# A minibinder at the strand and helix surface of a bacterial MPN protein

The target is a Mov34/MPN/PAD-1 family protein from Bradyrhizobium, possibly a single domain of it. Its binding site combines an exposed strand with a neighbouring helix, and the binder is an 88-residue miniprotein.

Target sequence: MPSLPSTMIFRAELRLVAIDASVIGKIERYTRAPENMTEAGGILVGCYRGPHVEITECSEPLRRDRRSRLRFDRDDPGHQDLAKRRWKESGRVLTFVGEWHTHPESLPSPSSIDLNTWREVSRKNAAGSTVFLIRGYHAWWAGLASGRTLTRLSVIEPDAD

Starting binder sequence: QLQQEVFWFDVADPNLDNFESEDDDNIMPIVATVKYDEEKGEYILNLEDEDGNKKEFVLDEEIAKDPSKSRKKSFELAKEFVKELLKQ

Predicted complex (target, then binder):
């Protein structure tokens, strides 16, 4: 089982973002075969723990989403429907906490289009801060938006025995 | 190790001294990105408008490391950037 994904923790100052292994594994699968792959994406579902965010589920591309090699537009209402369902089922604990997409590059960074889109996503998220994830072929880019500021998160390496 | 912050600014058009309007409908969105460039040993501010126009500045380390000072300086430079863009 040495290739199984692990929980990841990202940090900026006193704020942590913890991502379940199941979410990491789902997202990473979309970057395994790059030659003719379109960008994938979805939402992140989880909860706020004070200043921290836990991510326990993600949505995946749906039929009405628009996908190309350089763009993923999250158009299918199923993404928001998932967030609403989890919110109701959990007694208003689980909610939309961010979004993810892939880039066809080894070391991802957000584009100008990403940053402009994220401005609006963050502005509309009244529940709290918003997590943005990009998965490339070999690495993650992660950010946490609060108000009109987006701060890059750094991964924390877990100890190994 | 690579520090990066992004500020989303709404900059008022300085050349429209409220010629027809004083309101936010004369706002130019500017994205400001502050990042440490390890090769140069410098903190770089990049400004970009919605049309892809860009400008780069070097920030003093003291300013770049303080989020409040960094935001304030970046906004001052964003206003200058918009003024330059509006010169024909």
């Amino acid at each position: 089982m040495p290739s199984l994904p692990s929980t990841m923790i990202f940090r900026a100052e006193l704020r942590l973002v913890a991502i379940d292994a199941s979410v990491i594994g789902k997202i990473e699968r979309y970057t395994r075969a790059p030659e003719n792959m379109t960008e994938a994406g979805g939402i992140l579902v989880g909860c706020y723990r004070g200043p921290h965010v836990e991510i326990t589920e993600c949505s995946e591309p749906l039929r009405r989403d628009r996908r190309s090699r350089l763009r993923f537009d999250r158009d299918d209402p199923g993404h928001q429907d998932l967030a609403k369902r989890r919110w109701k089922e959990s007694g208003r604990v689980l909610t939309f906490v961010g979004e993810w997409h892939t880039h066809p590059e080894s070391l991802p960074s957000p584009s100008s289009i990403d940053l402009n889109t994220w401005r609006e996503v963050s502005r509309k998220n009244a529940a709290g801060s918003t997590v943005f994830l990009i998965r490339g072929y070999h690495a993650w880019w992660a950010g946490l938006a609060s108000g009109r500021t987006l701060t890059r998160l750094s991964v924390i390496e877990p100890d190994a025995d | 190790q690579l520090q990066q912050e992004v500020f989303w600014f709404d900059v008022a058009d300085p050349n429209l001294d409220n010629f027809e309007s004083e309101d936010d409908d004369n706002i130019m969105p500017i994205v400001a990105t502050v990042k440490y460039d390890e090769e140069k040993g410098e903190y770089i501010l990049n400004l970009e408008d919605e049309d892809g126009n860009k400008k780069e500045f070097v920030l003093d380390e003291e300013i770049a490391k303080d989020p409040s000072k960094s935001r304030k300086k970046s906004f001052e430079l964003a206003k200058e950037f918009v003024k330059e863009l509006l010169k024909q």

All structures and binding effects here are computed predictions, and experiments might show something different.

At the start, the binder's first strand pairs with the target's strand, its Q4, V6 and W8 making backbone hydrogen bonds to target R152, L150 and R148, respectively. The W8 side chain lies between that strand and the helix, while binder D10 forms salt bridges with target R119 and R148. Elsewhere, binder V31 rests against target L115, and binder E48 and R71 hydrogen-bond to target S112 and T149, respectively.

Each round alters the best design so far, called the reference, and is judged against it.

## The paired strand

In round 1, scoring V6L/W8Q/I30Q/R71Q suggests much poorer binding, and the variant cannot be placed reliably on the target. In the reference, binder W8 contacts target W118, R119, S122, A145, R148 and L150 and hydrogen-bonds to the backbone of L115. Glutamine lacks the broad ring that covers this surface. That is a plausible cause, but the changes at binder V6 and R71 also disturb contact positions.

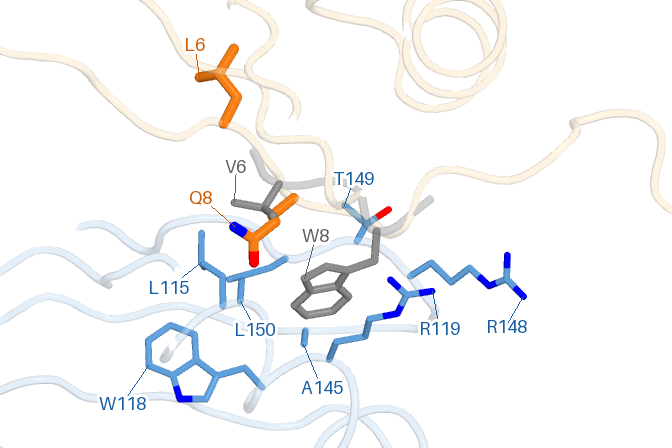
W8Q and V6L overlaid on the earlier pose near target L115, W118 and L150, with old side chains gray, new ones orange and target residues blue. Dashes in these pictures mark polar contacts in a single prediction; only those that persist from model to model count as bonds in the text.

Applied to the same reference in round 2, F7Y/W8I/D10Q/T33I is predicted to be highly detrimental. Again no dependable complex emerges. Isoleucine keeps binder position 8 hydrophobic but has neither tryptophan's reach nor its side-chain hydrogen-bond donor, and D10Q removes the charge facing target R119 and R148. These effects cannot be separated from the accompanying changes.

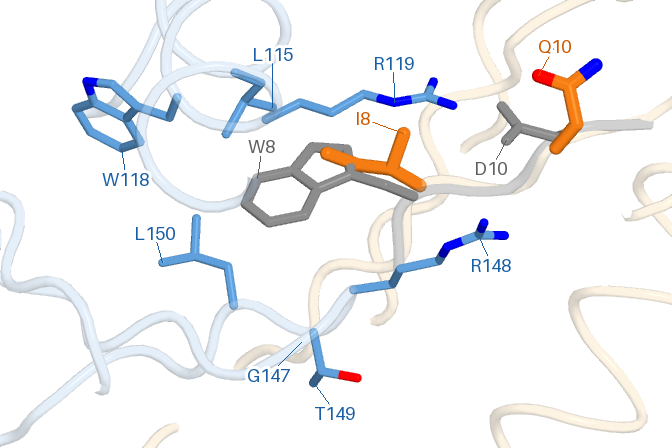
W8I and D10Q overlaid on the earlier pose, with target W118, R119 and R148.

Assuming the binder acquires Q4I/V6I/D10Y/P29D in round 3, the complex is expected to be far less stable. Its geometry is uncertain, even though binder W8 remains. Isoleucine cannot reproduce the side-chain hydrogen bond from binder Q4 to target W141, and tyrosine cannot form D10's salt bridges. Either loss may contribute.

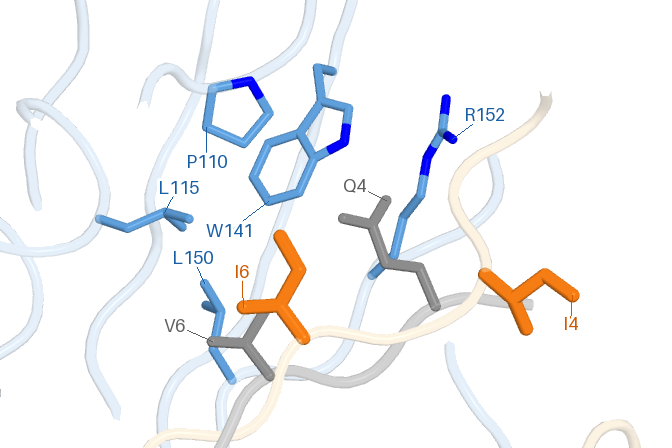
V6I and Q4I beside target L115, W141, L150 and R152.

The predicted outcome of Q4E in round 4 is a more stable complex, and this variant becomes the reference. Binder E4 keeps the hydrogen bond to target W141, along with the backbone pairing and packing at R152, and adds a salt bridge to R152. Glutamate has nearly the shape of glutamine, so the added charge is the likely source of the gain.

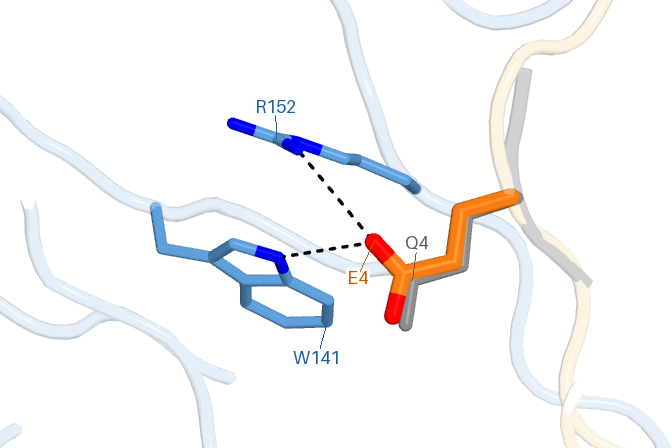
Q4E next to target W141 and R152.

In round 5, scoring E5I/L16V/D25E suggests better binding, and all three changes are carried forward. Binder E5 lay against target T151 and hydrogen-bonded to it, whereas I5 leans on T149. A branched, nonpolar side chain suits both a strand and a threonine's methyl group. Binder loop positions 16 and 25 make no lasting target contact, which points toward E5I without isolating it.

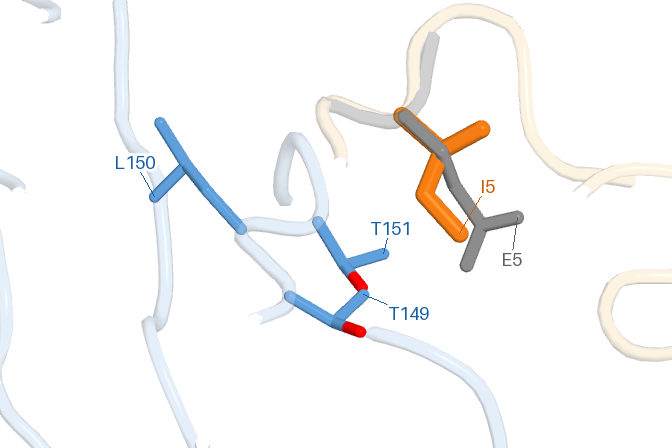
E5I alongside target T149, L150 and T151.

## The helix-facing surface and the periphery

Applied in round 6, F9W/P29W/T33W is predicted to be detrimental to binding. Binder W9 meets target R148 in place of F9's backbone hydrogen bond to R119, W29 reaches target S112 and L115, and W33 finds no steady partner. The binder shifts and gains contacts through its D17 and F19, but D10 loses its salt bridges and W8 leaves target S122. The added bulk seems to displace more useful interactions than it supplies.

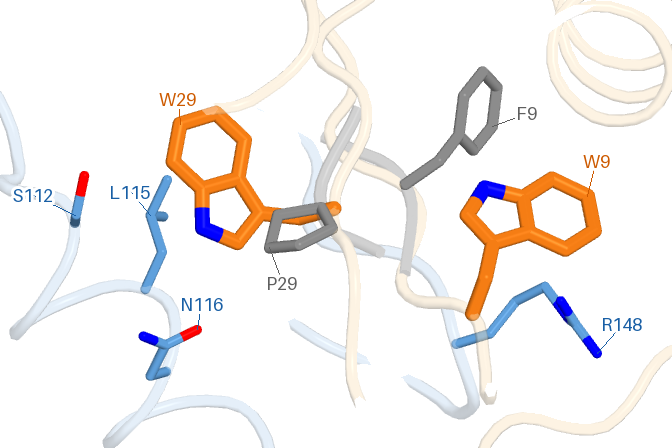
P29W and F9W near target S112, L115 and R148, with the old binder superposed on the new pose.

With D10W/P29W/V31T in round 7, the complex is expected to be about as stable as before, so the reference stands. Binder W10 trades salt bridges for packing against target R148, W29 lies along target R119 and R123, and T31 still touches target L115. The binder's W8 contact with S122 and F9 bond to R119 disappear. Meanwhile, binder E22 forms salt bridges with target R123 and R148, and binder D23 with R123. These gains may offset the losses, suggesting that the arginines can be satisfied in more than one way.

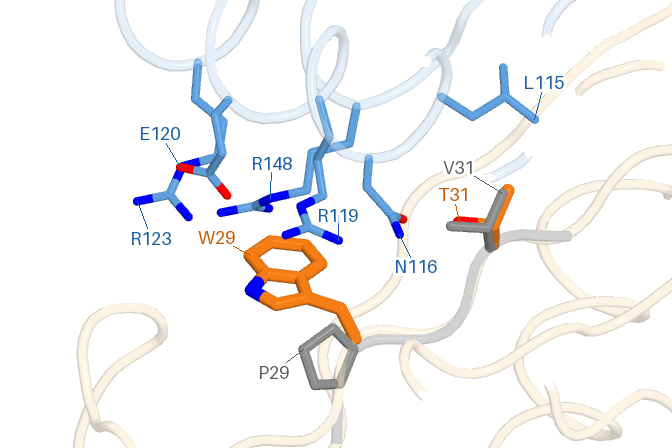
P29W and V31T facing target L115, R119 and R123.

The computed outcome of L86E in round 8 is an essentially unchanged complex, and the change is not kept. Position 86, in the binder's second helix, has no persistent target contact as either leucine or glutamate.

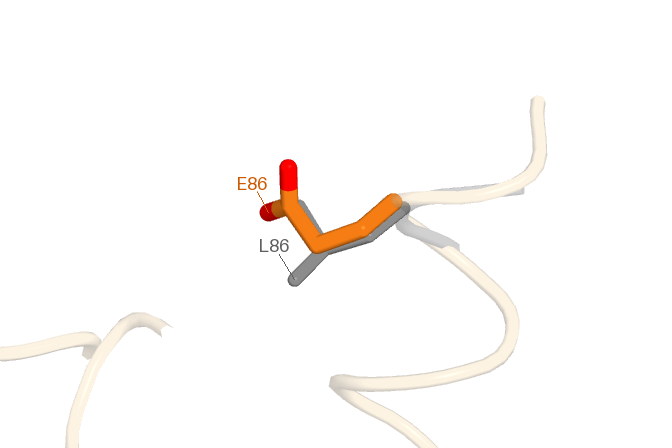
L86E, with no target residue near enough to draw.

## Along the target strand, from R152 to T149

In round 9, scoring L2I/E4P/V6A/E48D suggests much poorer binding, with no trustworthy placement. Proline at binder position 4 removes both the charge facing target R152 and the backbone NH used in strand pairing. Alanine offers target L150 less surface than valine, and aspartate shortens the reach toward target S112. Any of these could matter.

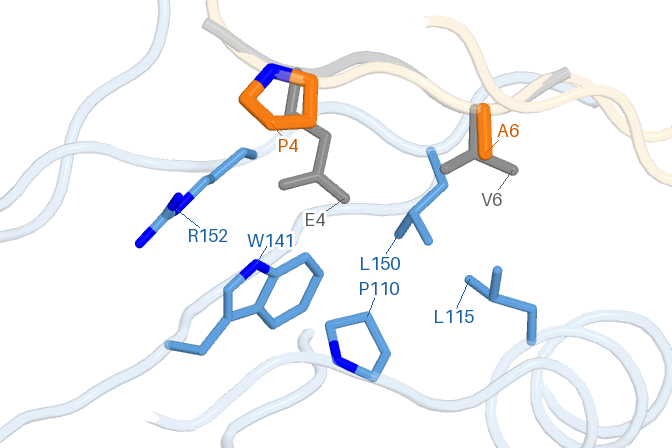
V6A and E4P near target W141, L150 and R152.

Applied in round 10, L2Y/I5F/F9Y/R71P is predicted to weaken binding. Binder F5 spans target T149 and T151, but Y2 only grazes target R152, Y9 lacks the backbone bond to target R119, and P71 gives up the hydrogen bond to T149. Proline may also strain the binder's second helix. The binder shifts, its D24 replacing D10 as the partner of target R119 and its V6 replacing V31 against target L115. No single cause stands out in this rearrangement.

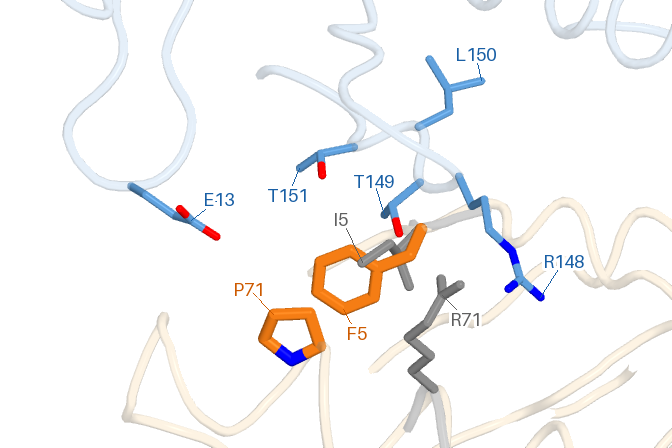
I5F and R71P with target E13, T149 and T151.

Assuming the binder acquires E4Q in round 11, the modelled complex is far less stable. The binder adopts a different pose, in which Q4 leaves target R152 for target S6, T7 and I9. This lone change supports the idea that the salt bridge helps locate the strand. The starting design occupies the original site with Q4, however, so dependence on that charge appears to vary with the rest of the sequence.

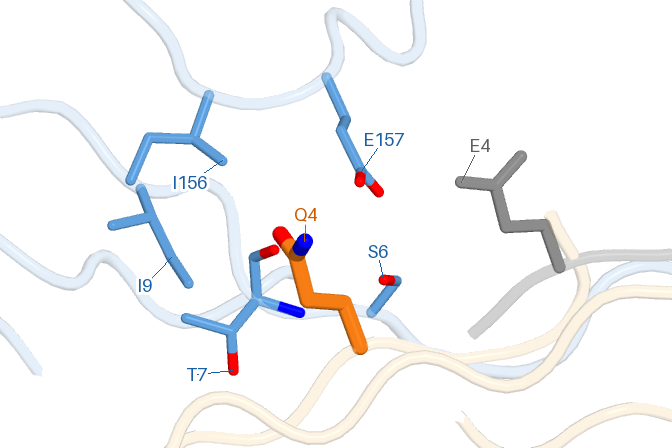
E4Q near target S6, T7 and I9, with the old binder superposed on the new pose.

The predicted outcome of E4K/F7W/R71K in round 12 is strong destabilization, and no binding mode is well defined. In the reference arrangement, binder K4 would face the like charge of target R152. The other changes alter binder F7 and R71, both partners of target T149, so repulsion may be only part of the explanation.

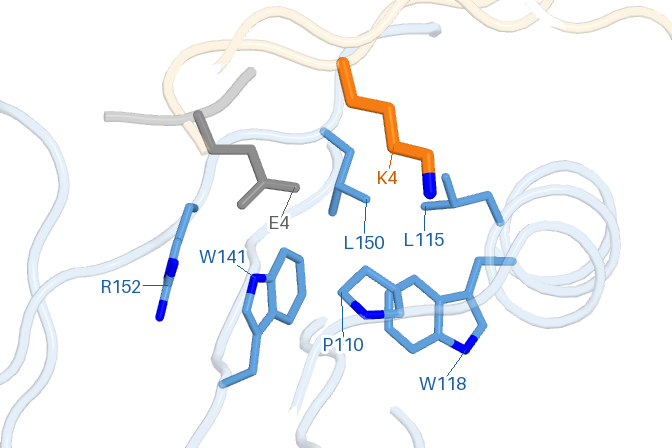
E4K overlaid on the earlier pose near target W141 and R152.

In round 13, scoring R71I suggests much poorer binding. Binder R71 reaches from the second helix to hydrogen-bond with target T149, while the shorter, nonpolar isoleucine makes no sustained contact. Because the change comes alone, the penalty belongs to this position and probably reflects, at least in part, the missing bond.

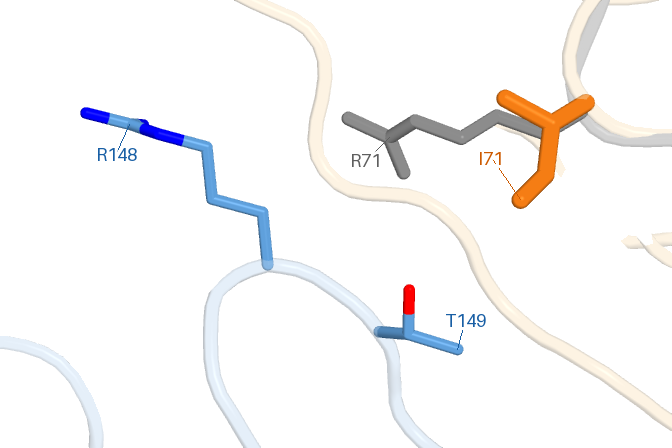
R71I opposite target R148 and T149.

## The central contacts and their flanks

Applied in round 14, L2I/N18D/E22D/V31I is predicted to be beneficial, and the variant becomes the reference. Binder I2 settles against target E13 and T151, where leucine had no steady contact. Binder I31 keeps the contact with target L115 using a slightly larger side chain, while loop residues D18 and D22 do not engage the target. Extra packing plausibly outweighs the loss of binder F9's backbone bond to target R119, though no change can be credited individually.

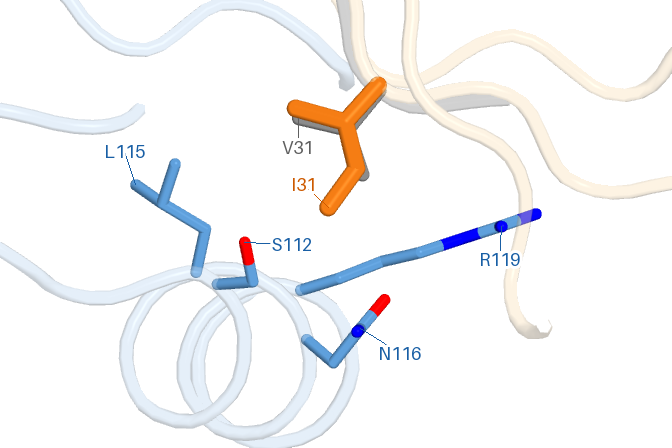
V31I beside target S112, L115, N116 and R119.

If the binder acquires I5K/F9E/D10Q in round 15, the complex is expected to be far less stable. Its arrangement is unresolved. In the reference, binder I5 lies on target T149, F9 only brushes target R119, and D10 now pairs with target R148 alone. Putting charges in place of hydrophobic residues may unsettle the strand, while Q10 forfeits the salt bridge.

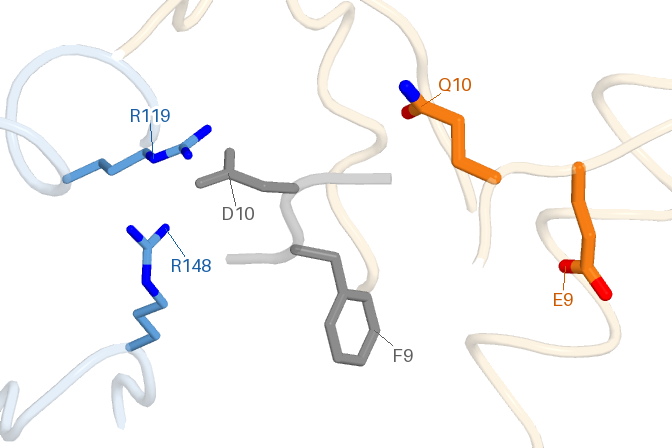
D10Q and F9E overlaid on the earlier pose, with target R119 and R148.

The computed outcome of W8Y/D10Q/R71Y in round 16 is a large loss of stability. Binder Y8 preserves the hydrogen bonds to the backbones of target L115 and R148 and lies against L115, R119 and R148, but no longer reaches W118, A145 or L150. Binder Q10 exchanges the salt bridge to R148 for a hydrogen bond and packing, Y71 loses target T149, and I2 loses its contacts. Reduced coverage at position 8 probably hurts, although round 13 shows that replacing R71 can be very costly by itself.

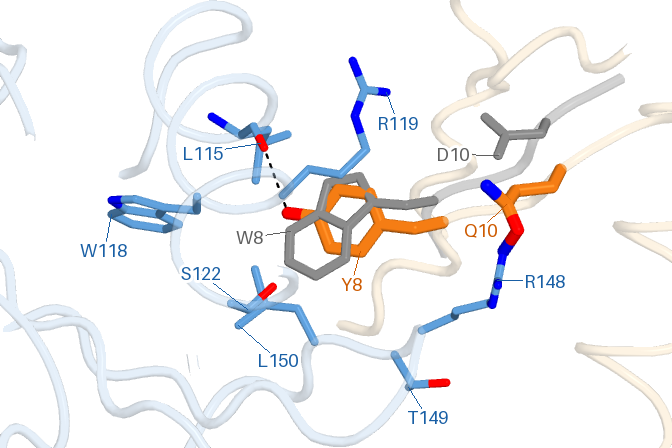
W8Y and D10Q among target L115, W118, R119, R148 and L150.

In round 17, scoring I5A/F7Y/I31K suggests much poorer binding, and the binder has no reliable position. Alanine trims the surface offered to target T149, tyrosine adds a hydroxyl to another of that residue's partners, and lysine brings a charge to the nonpolar contact with target L115. Poorer hydrophobic packing is a reasonable inference.

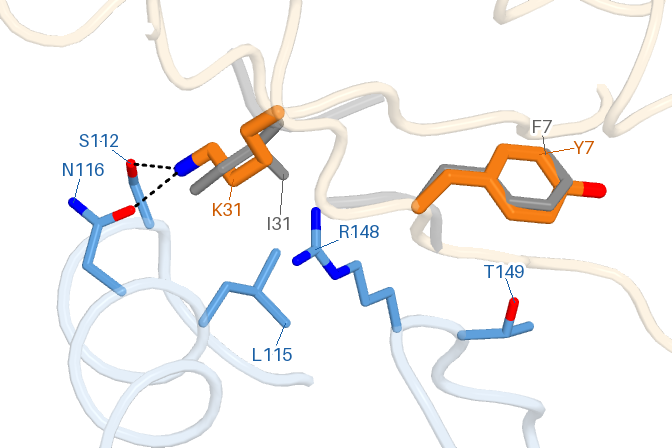
I31K and F7Y near target L115, R148 and T149.

Applied in round 18, A12S is predicted to be detrimental to binding. Neither side chain at this position in the binder's first strand holds a target contact, yet the pose shifts. Binder I2 loses target E13 and T151, while binder V6, W8 and F19 gain contacts with target L115, T149 and R148, respectively. The contacts do not explain why serine causes this movement.

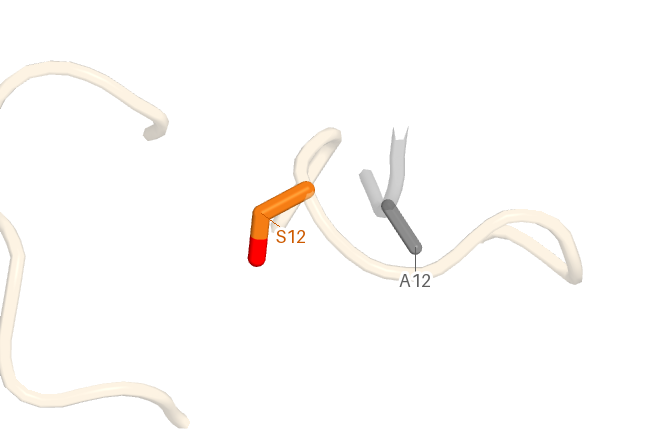
A12S, with no target residue close enough to show.

## What the target asks of a binder

The best design overall comes from round 14 and carries L2I/Q4E/E5I/L16V/N18D/E22D/D25E/V31I. It is predicted to bind far better than the starting design, and its interface is modelled with confidence.

Final binder sequence: QIQEIVFWFDVADPNVDDFESDDDENIMPIIATVKYDEEKGEYILNLEDEDGNKKEFVLDEEIAKDPSKSRKKSFELAKEFVKELLKQ

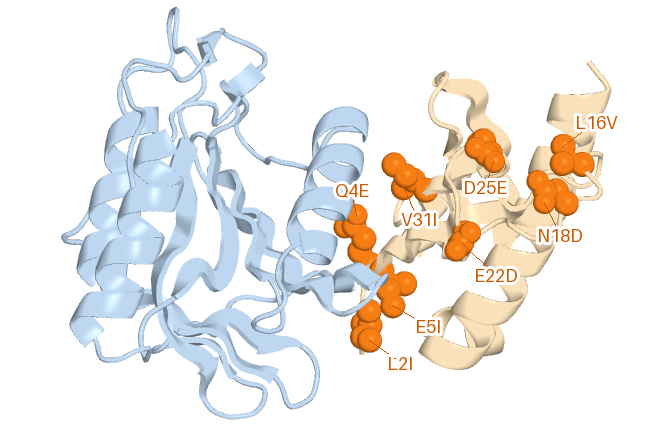
The whole final complex, with the target pale blue, the binder pale orange and side chains that differ from the start as orange spheres.

The predictions favor a binder strand that pairs with the backbone of target R148, L150 and R152. The clearest side-chain preferences, each supported by a lone change, are glutamate at binder position 4, opposite target R152, and arginine at position 71, within reach of target T149. Tryptophan at binder position 8 makes the broadest contact, bridging the target's helix and strand. Every variant lacking it is predicted to bind far more weakly, though all carry other changes.

Around these anchors, the predictions favor nonpolar packing, on evidence from combined changes: binder I2 against target E13 and T151, I5 and F7 against T149, V6 against L150, and I31 against L115. An acid at binder position 10 suits target R148, although other contacts may compensate for it, and binder E48 retains its hydrogen bond to target S112. Binder K35 remains near the like charge of target R152, a possible liability that no round tests directly.

The predictions argue against removing or reversing the charge at binder position 4, replacing R71, or shrinking W8. More tentatively, they disfavor proline in the paired strand, charges at the nonpolar contacts, and added bulk that moves the binder out of position.